The target is a MarR family winged helix-turn-helix transcriptional regulator from Alkalicoccobacillus plakortidis.

Target sequence: MRNFNSDLSYMIQQINHSMEQMINERLESEGVSTSQARVLYHLYTTEGSNQREIQTSLSIKSSSLTKLIDILEKKQLVIRKESPNDSRVKLIFLTEKGKEKEKRLWQLREETETFLSQSLTPEQKDKLIEYLATIKGTLN

Starting nanobody, numbered sequentially along the chain: QVQLQESGGGLVQAGGSLRLSCAVSGITASNISVYWYRQAPGKQRELVAIIARNGRTAYADSAKGRFTISRDNTKNTVYLQMDNLKPEDTAVYYCNAYYKGRSYWGQGTQVTVSS

Backbone model:
């Protein structure tokens, strides 16, 4: 009898669906979506990124990222500024309001990671990440 | 403990120059982004310039071409060179950094530009 829990694609899809619902619920009080939070997480570590750098980090299309940055700018969480070296290049920075969310957003990320890995040893988690990275490399 | 202290403000004639300093202690200045803000009486605080951790810079439209932000890692200090000053630049100038979920501000330095 086929056990769908043995299929990588099935398990990945089921985990992603449940995880996205959980993360969106936790982020609701902060007024950002999971996708918007992913942009903010990138900027908390690498402020002054251009749009291509953020696209590469998040593995999303240019048009999708443009919409996310527009929304974040309307929410006054980020700003676009011209690069002094090339006015055609826009750099993305956090506003004061965007920086104020950092502590809570990192806390929510840590709570999520702890919850997801609570039944794994550190060694099991590290090995799982290694295998998932291999699969991710195949799809790119 | 992270602390920021501004200096270099003063009174200057229109068209003149000033260099503001933001001395950083308790953390290496190259590990943070440093922002210069200014606030004129009765107005909201506004961004002037940014130097990111990666060294990239950006400026408010009102500052472009006249102001230059820089960082000296050996002195752990961020500078704002302000050239061709105008009376509209009159404000208290603050440096600001954000580190590990906390915002740090200097006490401010007054810049007054007379016509």
């Amino acid at each position: 009898m086929r056990n769908f829990n043995s299929d990588l694609s099935y398990m990945i899809q089921q985990i992603n669906h449940s995880m996205e619902q959980m993360i969106n619920e936790r982020l609701e009080s902060e007024g950002v979506s999971t996708s918007q939070a992913r942009v903010l997480y990138h900027l908390y570590t690498t402020e002054g990124s251009n749009q291509r750098e953020i696209q590469t980090s998040l593995s999303i299309k240019s048009s999708s990222l443009t919409k996310l940055i527009d929304i974040l700018e309307k929410k006054q969480l980020v700003i676009r500024k011209e690069s002094p070296n090339d006015s055609r290049v826009k750099l993305i920075f956090l506003t004061e309001k965007g920086k104020e969310k950092e502590k809570r957003l990192w806390q929510l990320r840590e709570e999520t990671e702890t919850f997801l890995s609570q039944s794994l040893t550190p060694e099991q988690k590290d090995k799982l990440i290694e295998y998932l990275a291999t699969i991710k490399g195949t799809l790119n | 403990q992270v602390q920021l202290q501004e200096s270099g403000g003063g009174l200057v004639q229109a068209g003149g120059s000033l260099r503001l300093s933001c001395a950083v202690s308790g953390i290496t200045a190259s590990n943070i982004s440093v922002y210069w803000y200014r606030q004129a009486p009765g107005k909201q605080r506004e961004l002037v310039a940014i130097i990111a951790r990666n060294g990239r810079t950006a400026y408010a439209d009102s500052a472009k071409g006249r102001f230059t932000i820089s960082r000296d890692n050996t002195k752990n200090t961020v500078y704002l060179q302000m050239d061709n000053l105008k009376p509209e630049d009159t404000a208290v100038y603050y440096c600001n950094a954000y580190y590990k979920g906390r915002s740090y501000w200097g006490q401010g330095t007054q810049v007054t530009v007379s016509s």

All structures and binding outcomes here are computer predictions, with designs judged by a model's score for the interface and not by measurement.

The first design, Tyr98Lys + Gly101Trp in the nanobody's CDR3, is a far poorer predicted binder than the start. Tyr98 originally lies against target Lys99 and Glu102 and hydrogen-bonds to the Lys99 backbone, while Gly101 grazes target Lys103. The variant cannot be placed reliably on the target. Loss of the aromatic ring could be responsible, as could a bulky indole in place of a flexible glycine.

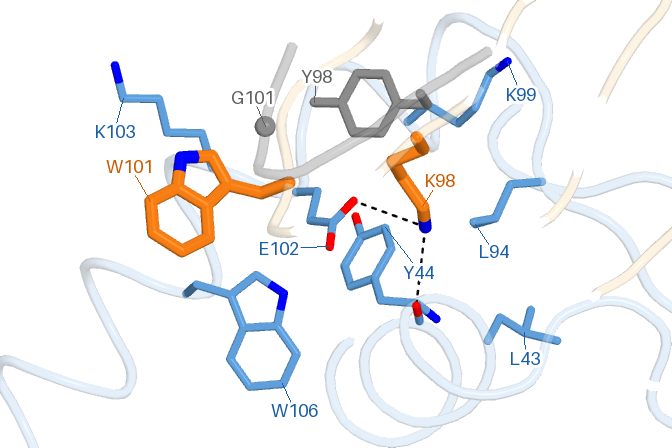
Tyr98Lys + Gly101Trp near target Lys99, Glu102 and Lys103, with old side chains in gray, new ones in orange and target residues in blue. Dashes in these pictures mark polar contacts in a single prediction; the text goes by what most predictions agree on, which may be fewer bonds.

In CDR2, Arg56Leu + Ala58Gly is expected to reduce affinity greatly. Arg56 forms a salt bridge with target Glu53, hydrogen-bonds to the Gly48 backbone and rests on Leu91; Ala58 sits against target Lys81 and Phe93. Leucine can supply neither polar interaction and glycine lacks alanine's methyl group, which may together explain why no dependable binding mode emerges.

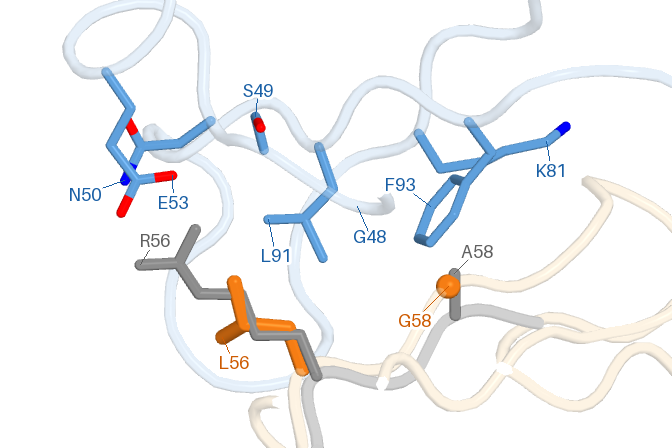
Arg56Leu + Ala58Gly beside target Gly48, Glu53, Lys81, Leu91 and Phe93.

With Arg56His + Tyr59Phe, also in CDR2, predicted affinity decreases sharply, and the arrangement of the complex becomes uncertain. Phenylalanine retains the ring that Tyr59 lays against target Pro84, so suspicion falls more on histidine, which is shorter than arginine, mostly neutral and ill suited to pairing with target Glu53. The two effects are not separated, however.

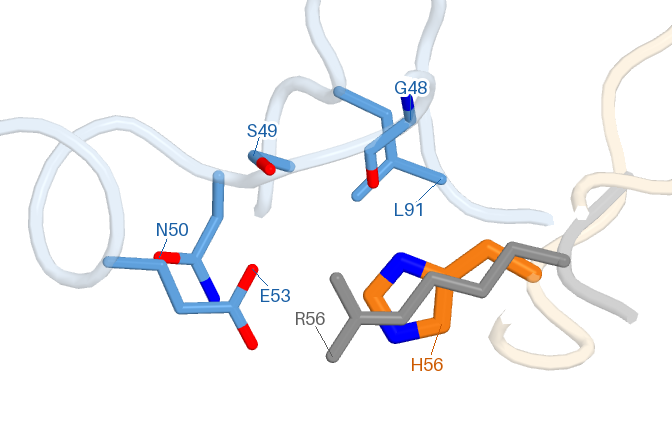
Arg56His with target Gly48, Glu53 and Leu91.

Ser33Asp + Tyr98Glu, spanning CDR1 and CDR3, is far inferior to the starting design by the score. Ser33 hydrogen-bonds to target Glu47, and Tyr98 adjoins target Glu102, so each replacement would bring a carboxylate close to another. Charge repulsion is a plausible cause, although the variant yields no trustworthy structure in which to check it.

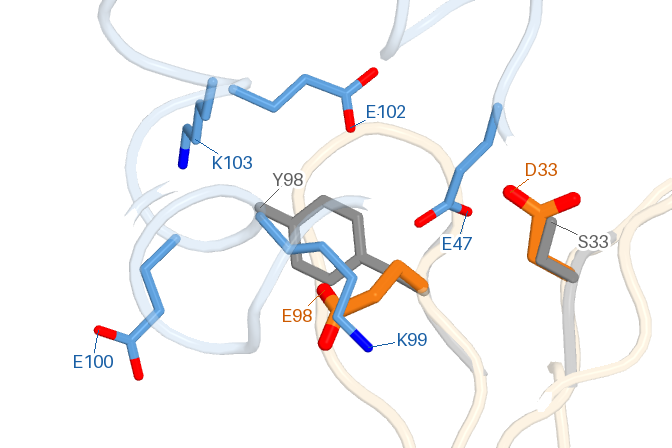
Ser33Asp + Tyr98Glu overlaid on the earlier design's pose, near target Glu47, Lys99 and Glu102.

The CDR3 pair Lys100Ser + Ser103Asn is predicted to strengthen binding. Neither original residue has a persistent partner, and the new ones only brush the target, Ser100 at Glu102 and Asn103 at Lys99. Elsewhere, framework Tyr37 gains contact with target Glu96. Such light contacts hardly explain the gain, which may reflect a small shift in how the loop settles. This design becomes the running best.

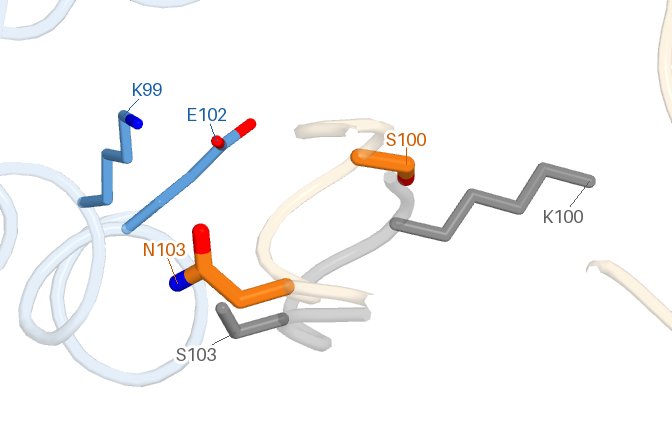
Lys100Ser + Ser103Asn alongside target Lys99 and Glu102.

Made on that background, Ala58Gln + Gly101His gives a much poorer predicted binder, with no well-defined position on the target. In the running best, the Ala58 methyl fits against target Lys81 and Phe93, and the Gly101 backbone hydrogen-bonds to target Glu102. Glutamine may be too large for the first site, or histidine may disturb the loop conformation at the second.

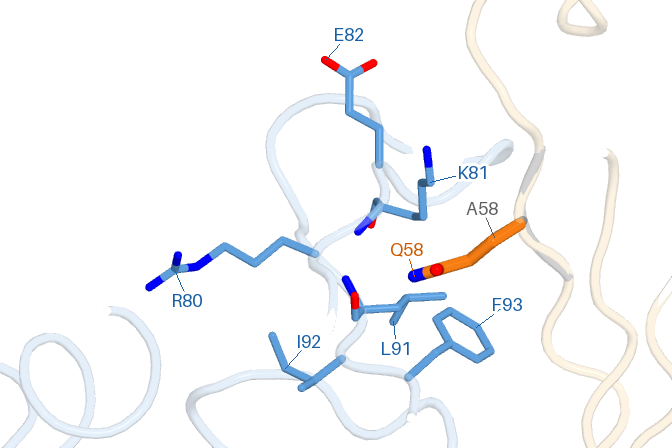
Ala58Gln superimposed on the earlier design's pose, beside target Lys81, Leu91 and Phe93.

Tyr98Arg + Arg102Thr, in CDR3, is expected to enhance affinity. Tyr98 at this stage touches target Leu94 and Lys99 and hydrogen-bonds to Glu102. Arg98 keeps that packing, extends to target Tyr44 and hydrogen-bonds to its backbone, and forms salt bridges with both Glu47 and Glu102. A long side chain ending in a broad, positive guanidinium group appears well matched to these two carboxylates.

The binder's Tyr37 also gains a hydrogen bond to target Lys99, and Asn103 settles against the same lysine, while Gly101 loses its backbone bond. Binder position 102 makes no lasting contact before or after, so the contacts point to Arg98, though an indirect contribution from Thr102 is possible. Both replacements are carried forward.

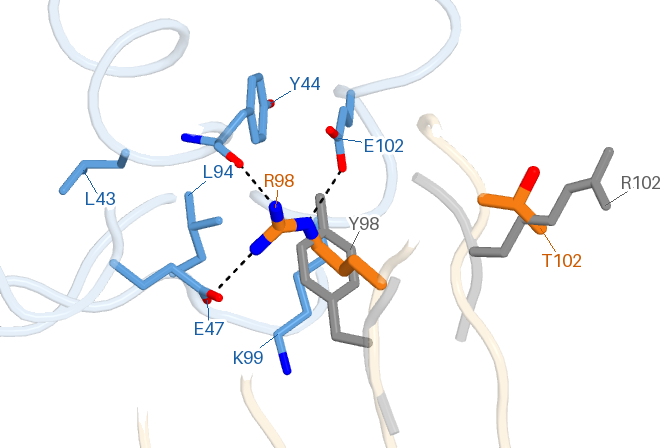
Tyr98Arg + Arg102Thr with target Tyr44, Glu47, Leu94, Lys99 and Glu102.

With Thr57Ile + Gly101Arg, predicted affinity increases. In CDR2, Thr57 only skims target Pro84 and Leu91, whereas the more hydrophobic isoleucine lies against the proline ring. In CDR3, Gly101 has only marginal contact with target Glu102 and Lys103; arginine stretches along target Glu102 and Trp106 to form a salt bridge with Glu110. Either replacement could contribute, and both join the running best.

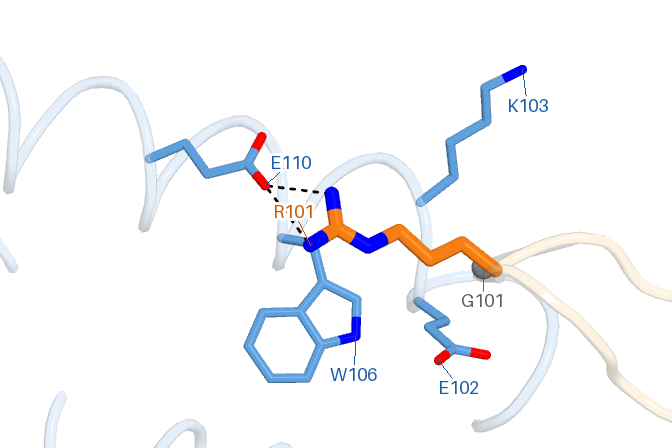
Gly101Arg beside target Glu102, Lys103, Trp106 and Glu110.

Arg98Tyr + Asn103Ser restores two starting CDR3 residues and is predicted to weaken binding greatly. Tyrosine still contacts and hydrogen-bonds to target Lys99 and Glu102, but both salt bridges and the reach to target Tyr44 disappear. The binder's Tyr35 also loses its packing against target Glu47 and its bond to the Leu94 backbone, and Tyr37 loses its bond to target Lys99. Since binder residue 103 merely grazes Lys99 in either form, removal of Arg98 is the likelier cause.

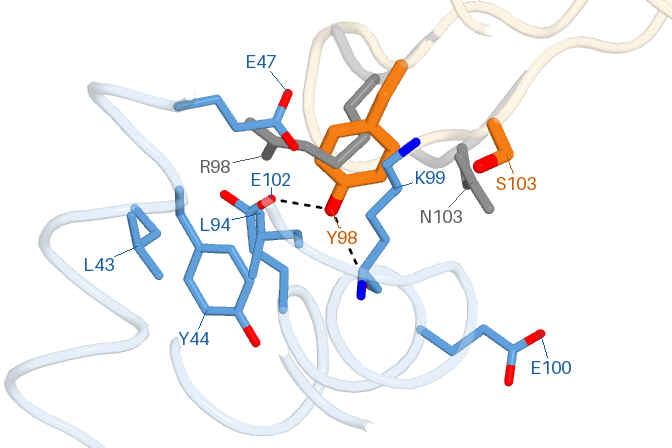
Arg98Tyr + Asn103Ser near target Tyr44, Glu47, Lys99 and Glu102.

The CDR2 design Ala52Arg + Ala58Tyr is markedly inferior by the score and has no reliable docked structure. Ala52 lies just within reach of target Glu47 and Phe93, and Ala58 meets target Lys81 and Phe93. Although arginine near a glutamate and tyrosine near a phenylalanine look chemically attractive, there is probably too little room for one or both.

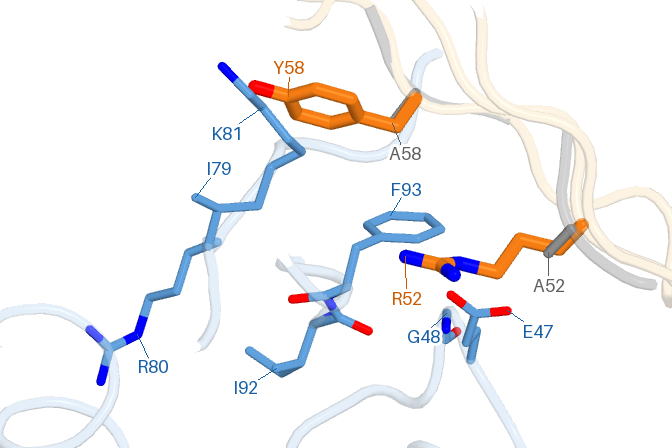
Ala52Arg + Ala58Tyr laid onto the earlier design's pose, with target Glu47, Lys81 and Phe93.

Arg56Ser + Arg101Gln, in CDR2 and CDR3, is expected to reduce affinity substantially. Ser56 preserves the hydrogen bond to the target's Gly48 backbone and rests against that residue, but gives up Glu53 and Leu91. Gln101 still lies along target Glu102 and Trp106, without the bridge to Glu110. Each site thus keeps some contact while losing an ion pair, which suggests that charge and reach matter at one or both.

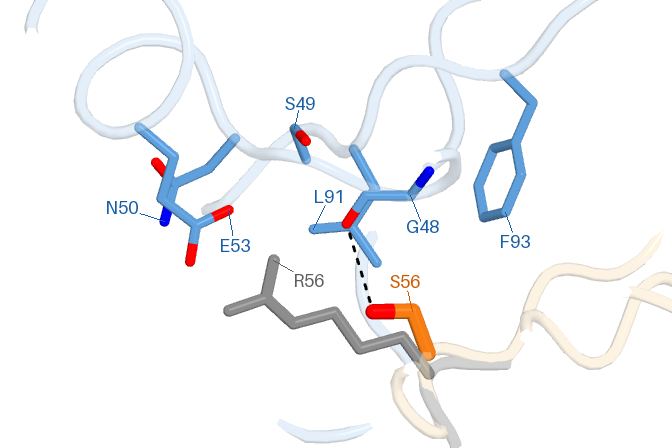
Arg56Ser among target Gly48, Glu53, Leu91 and Phe93.

For Tyr35Trp + Arg56Tyr, predicted affinity decreases steeply, leaving the binding geometry unresolved. Tyr35 in CDR1 sits against target Glu47 and Lys99 and hydrogen-bonds to both Glu47 and the Leu94 backbone; tryptophan is wider and lacks its hydroxyl. Tyrosine at position 56 has no charge to offer target Glu53. Other designs lacking Arg56 also fare badly, so the cost of Trp35 alone is unknown.

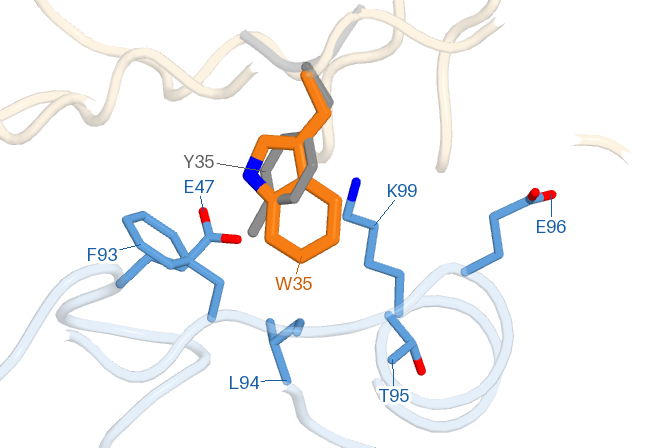
Tyr35Trp overlaid on the earlier design's pose, near target Glu47, Leu94 and Lys99.

Ile50Tyr + Asn96Thr is a far poorer predicted binder than the running best. Ile50 in CDR2 makes hydrophobic contact with target Phe93, and Asn96 in CDR3 hydrogen-bonds to target Lys99. Tyrosine may crowd the phenyl ring, and the shorter threonine may fall short of the lysine, but there is no credible model of the complex to distinguish these explanations.

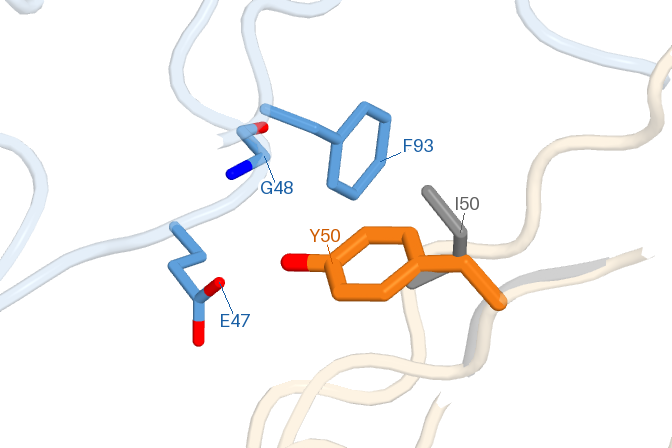
Ile50Tyr superimposed on the earlier design's pose, beside target Glu47, Gly48 and Phe93.

Tyr59Asp + Asn103Gln is inferior by the score. In CDR2, the ring contact with target Pro84 gives way to a faint touch between aspartate and target Lys81. In CDR3, Gln103 does more than the asparagine did, lying against target Lys99 and hydrogen-bonding to it and to the Glu96 backbone. The binder's Arg101 gains contact with target Lys103, but Tyr35 loses its bond to the target's Leu94 backbone. The losses apparently outweigh the gains, so added hydrogen bonds do not by themselves make a better design.

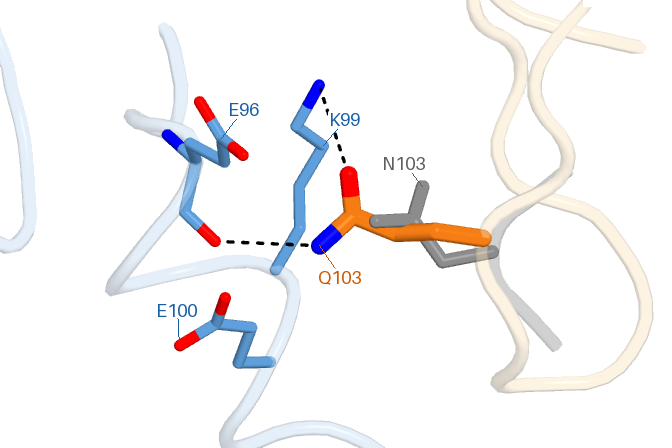
Asn103Gln with target Glu96, Lys99 and Glu100.

Arg53Gln + Asn54Tyr, in CDR2, is predicted to weaken binding severely, and no convincing orientation on the target is found. Arg53 hydrogen-bonds to the backbone of target Thr45, while Asn54 lightly touches target Glu47 and Gly48. Glutamine may not span the same distance, or tyrosine may be too bulky beside this target loop. Neither replacement is kept.

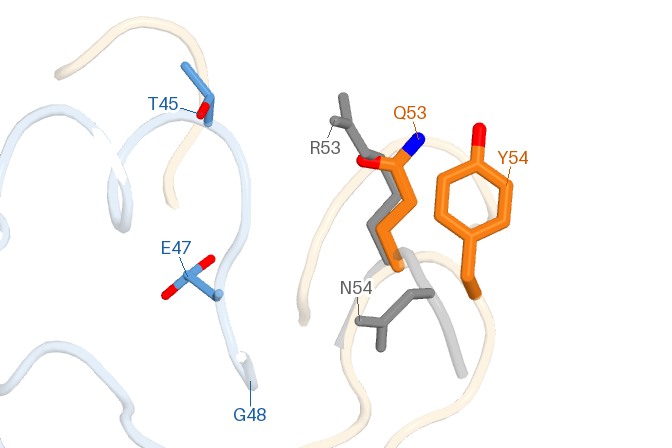
Arg53Gln + Asn54Tyr laid onto the earlier design's pose, near target Thr45, Glu47 and Gly48.

The best design overall carries Thr57Ile + Tyr98Arg + Lys100Ser + Gly101Arg + Arg102Thr + Ser103Asn. It is a far better predicted binder than the start, and its interface is modelled with confidence.

Final sequence: QVQLQESGGGLVQAGGSLRLSCAVSGITASNISVYWYRQAPGKQRELVAIIARNGRIAYADSAKGRFTISRDNTKNTVYLQMDNLKPEDTAVYYCNARYSRTNYWGQGTQVTVSS

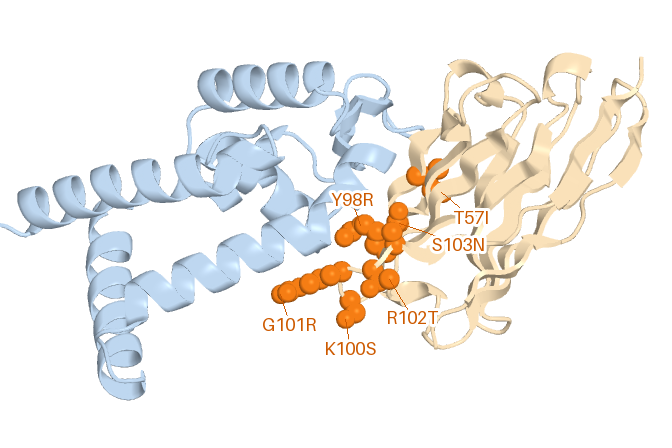
The whole final complex, with the target in pale blue, the binder in pale orange and side chains that differ from the start as orange spheres.

Against this target, the predictions favor long, positive side chains placed to reach its glutamates: binder Arg56 for target Glu53, Arg98 for Glu47 and Glu102, and Arg101 for Glu110. Framework Arg45 and Lys64 extend the pattern to target Glu96 and Glu82. Hydrogen bonds surround these pairs, from binder Ser33 and Tyr35 to target Glu47, from Tyr37 and Asn96 to target Lys99, and from Tyr35 and Arg53 to the target backbone. The favored nonpolar contacts come from binder Ile50 and a small Ala58 at target Phe93, and from Ile57 and the Tyr59 ring at target Pro84.

Because replacements come in pairs, the role of any single one remains an inference. With that limit, the predictions disfavor giving up the arginines at binder positions 56, 98 and 101, introducing acids at 33, 59 or 98, and adding bulk at 35, 50, 52, 54 or 58. Positive charge alone is no guarantee, as the designs containing Lys98 or Arg52 show; it appears to help where the side chain has both room to fit and the reach to meet its partner.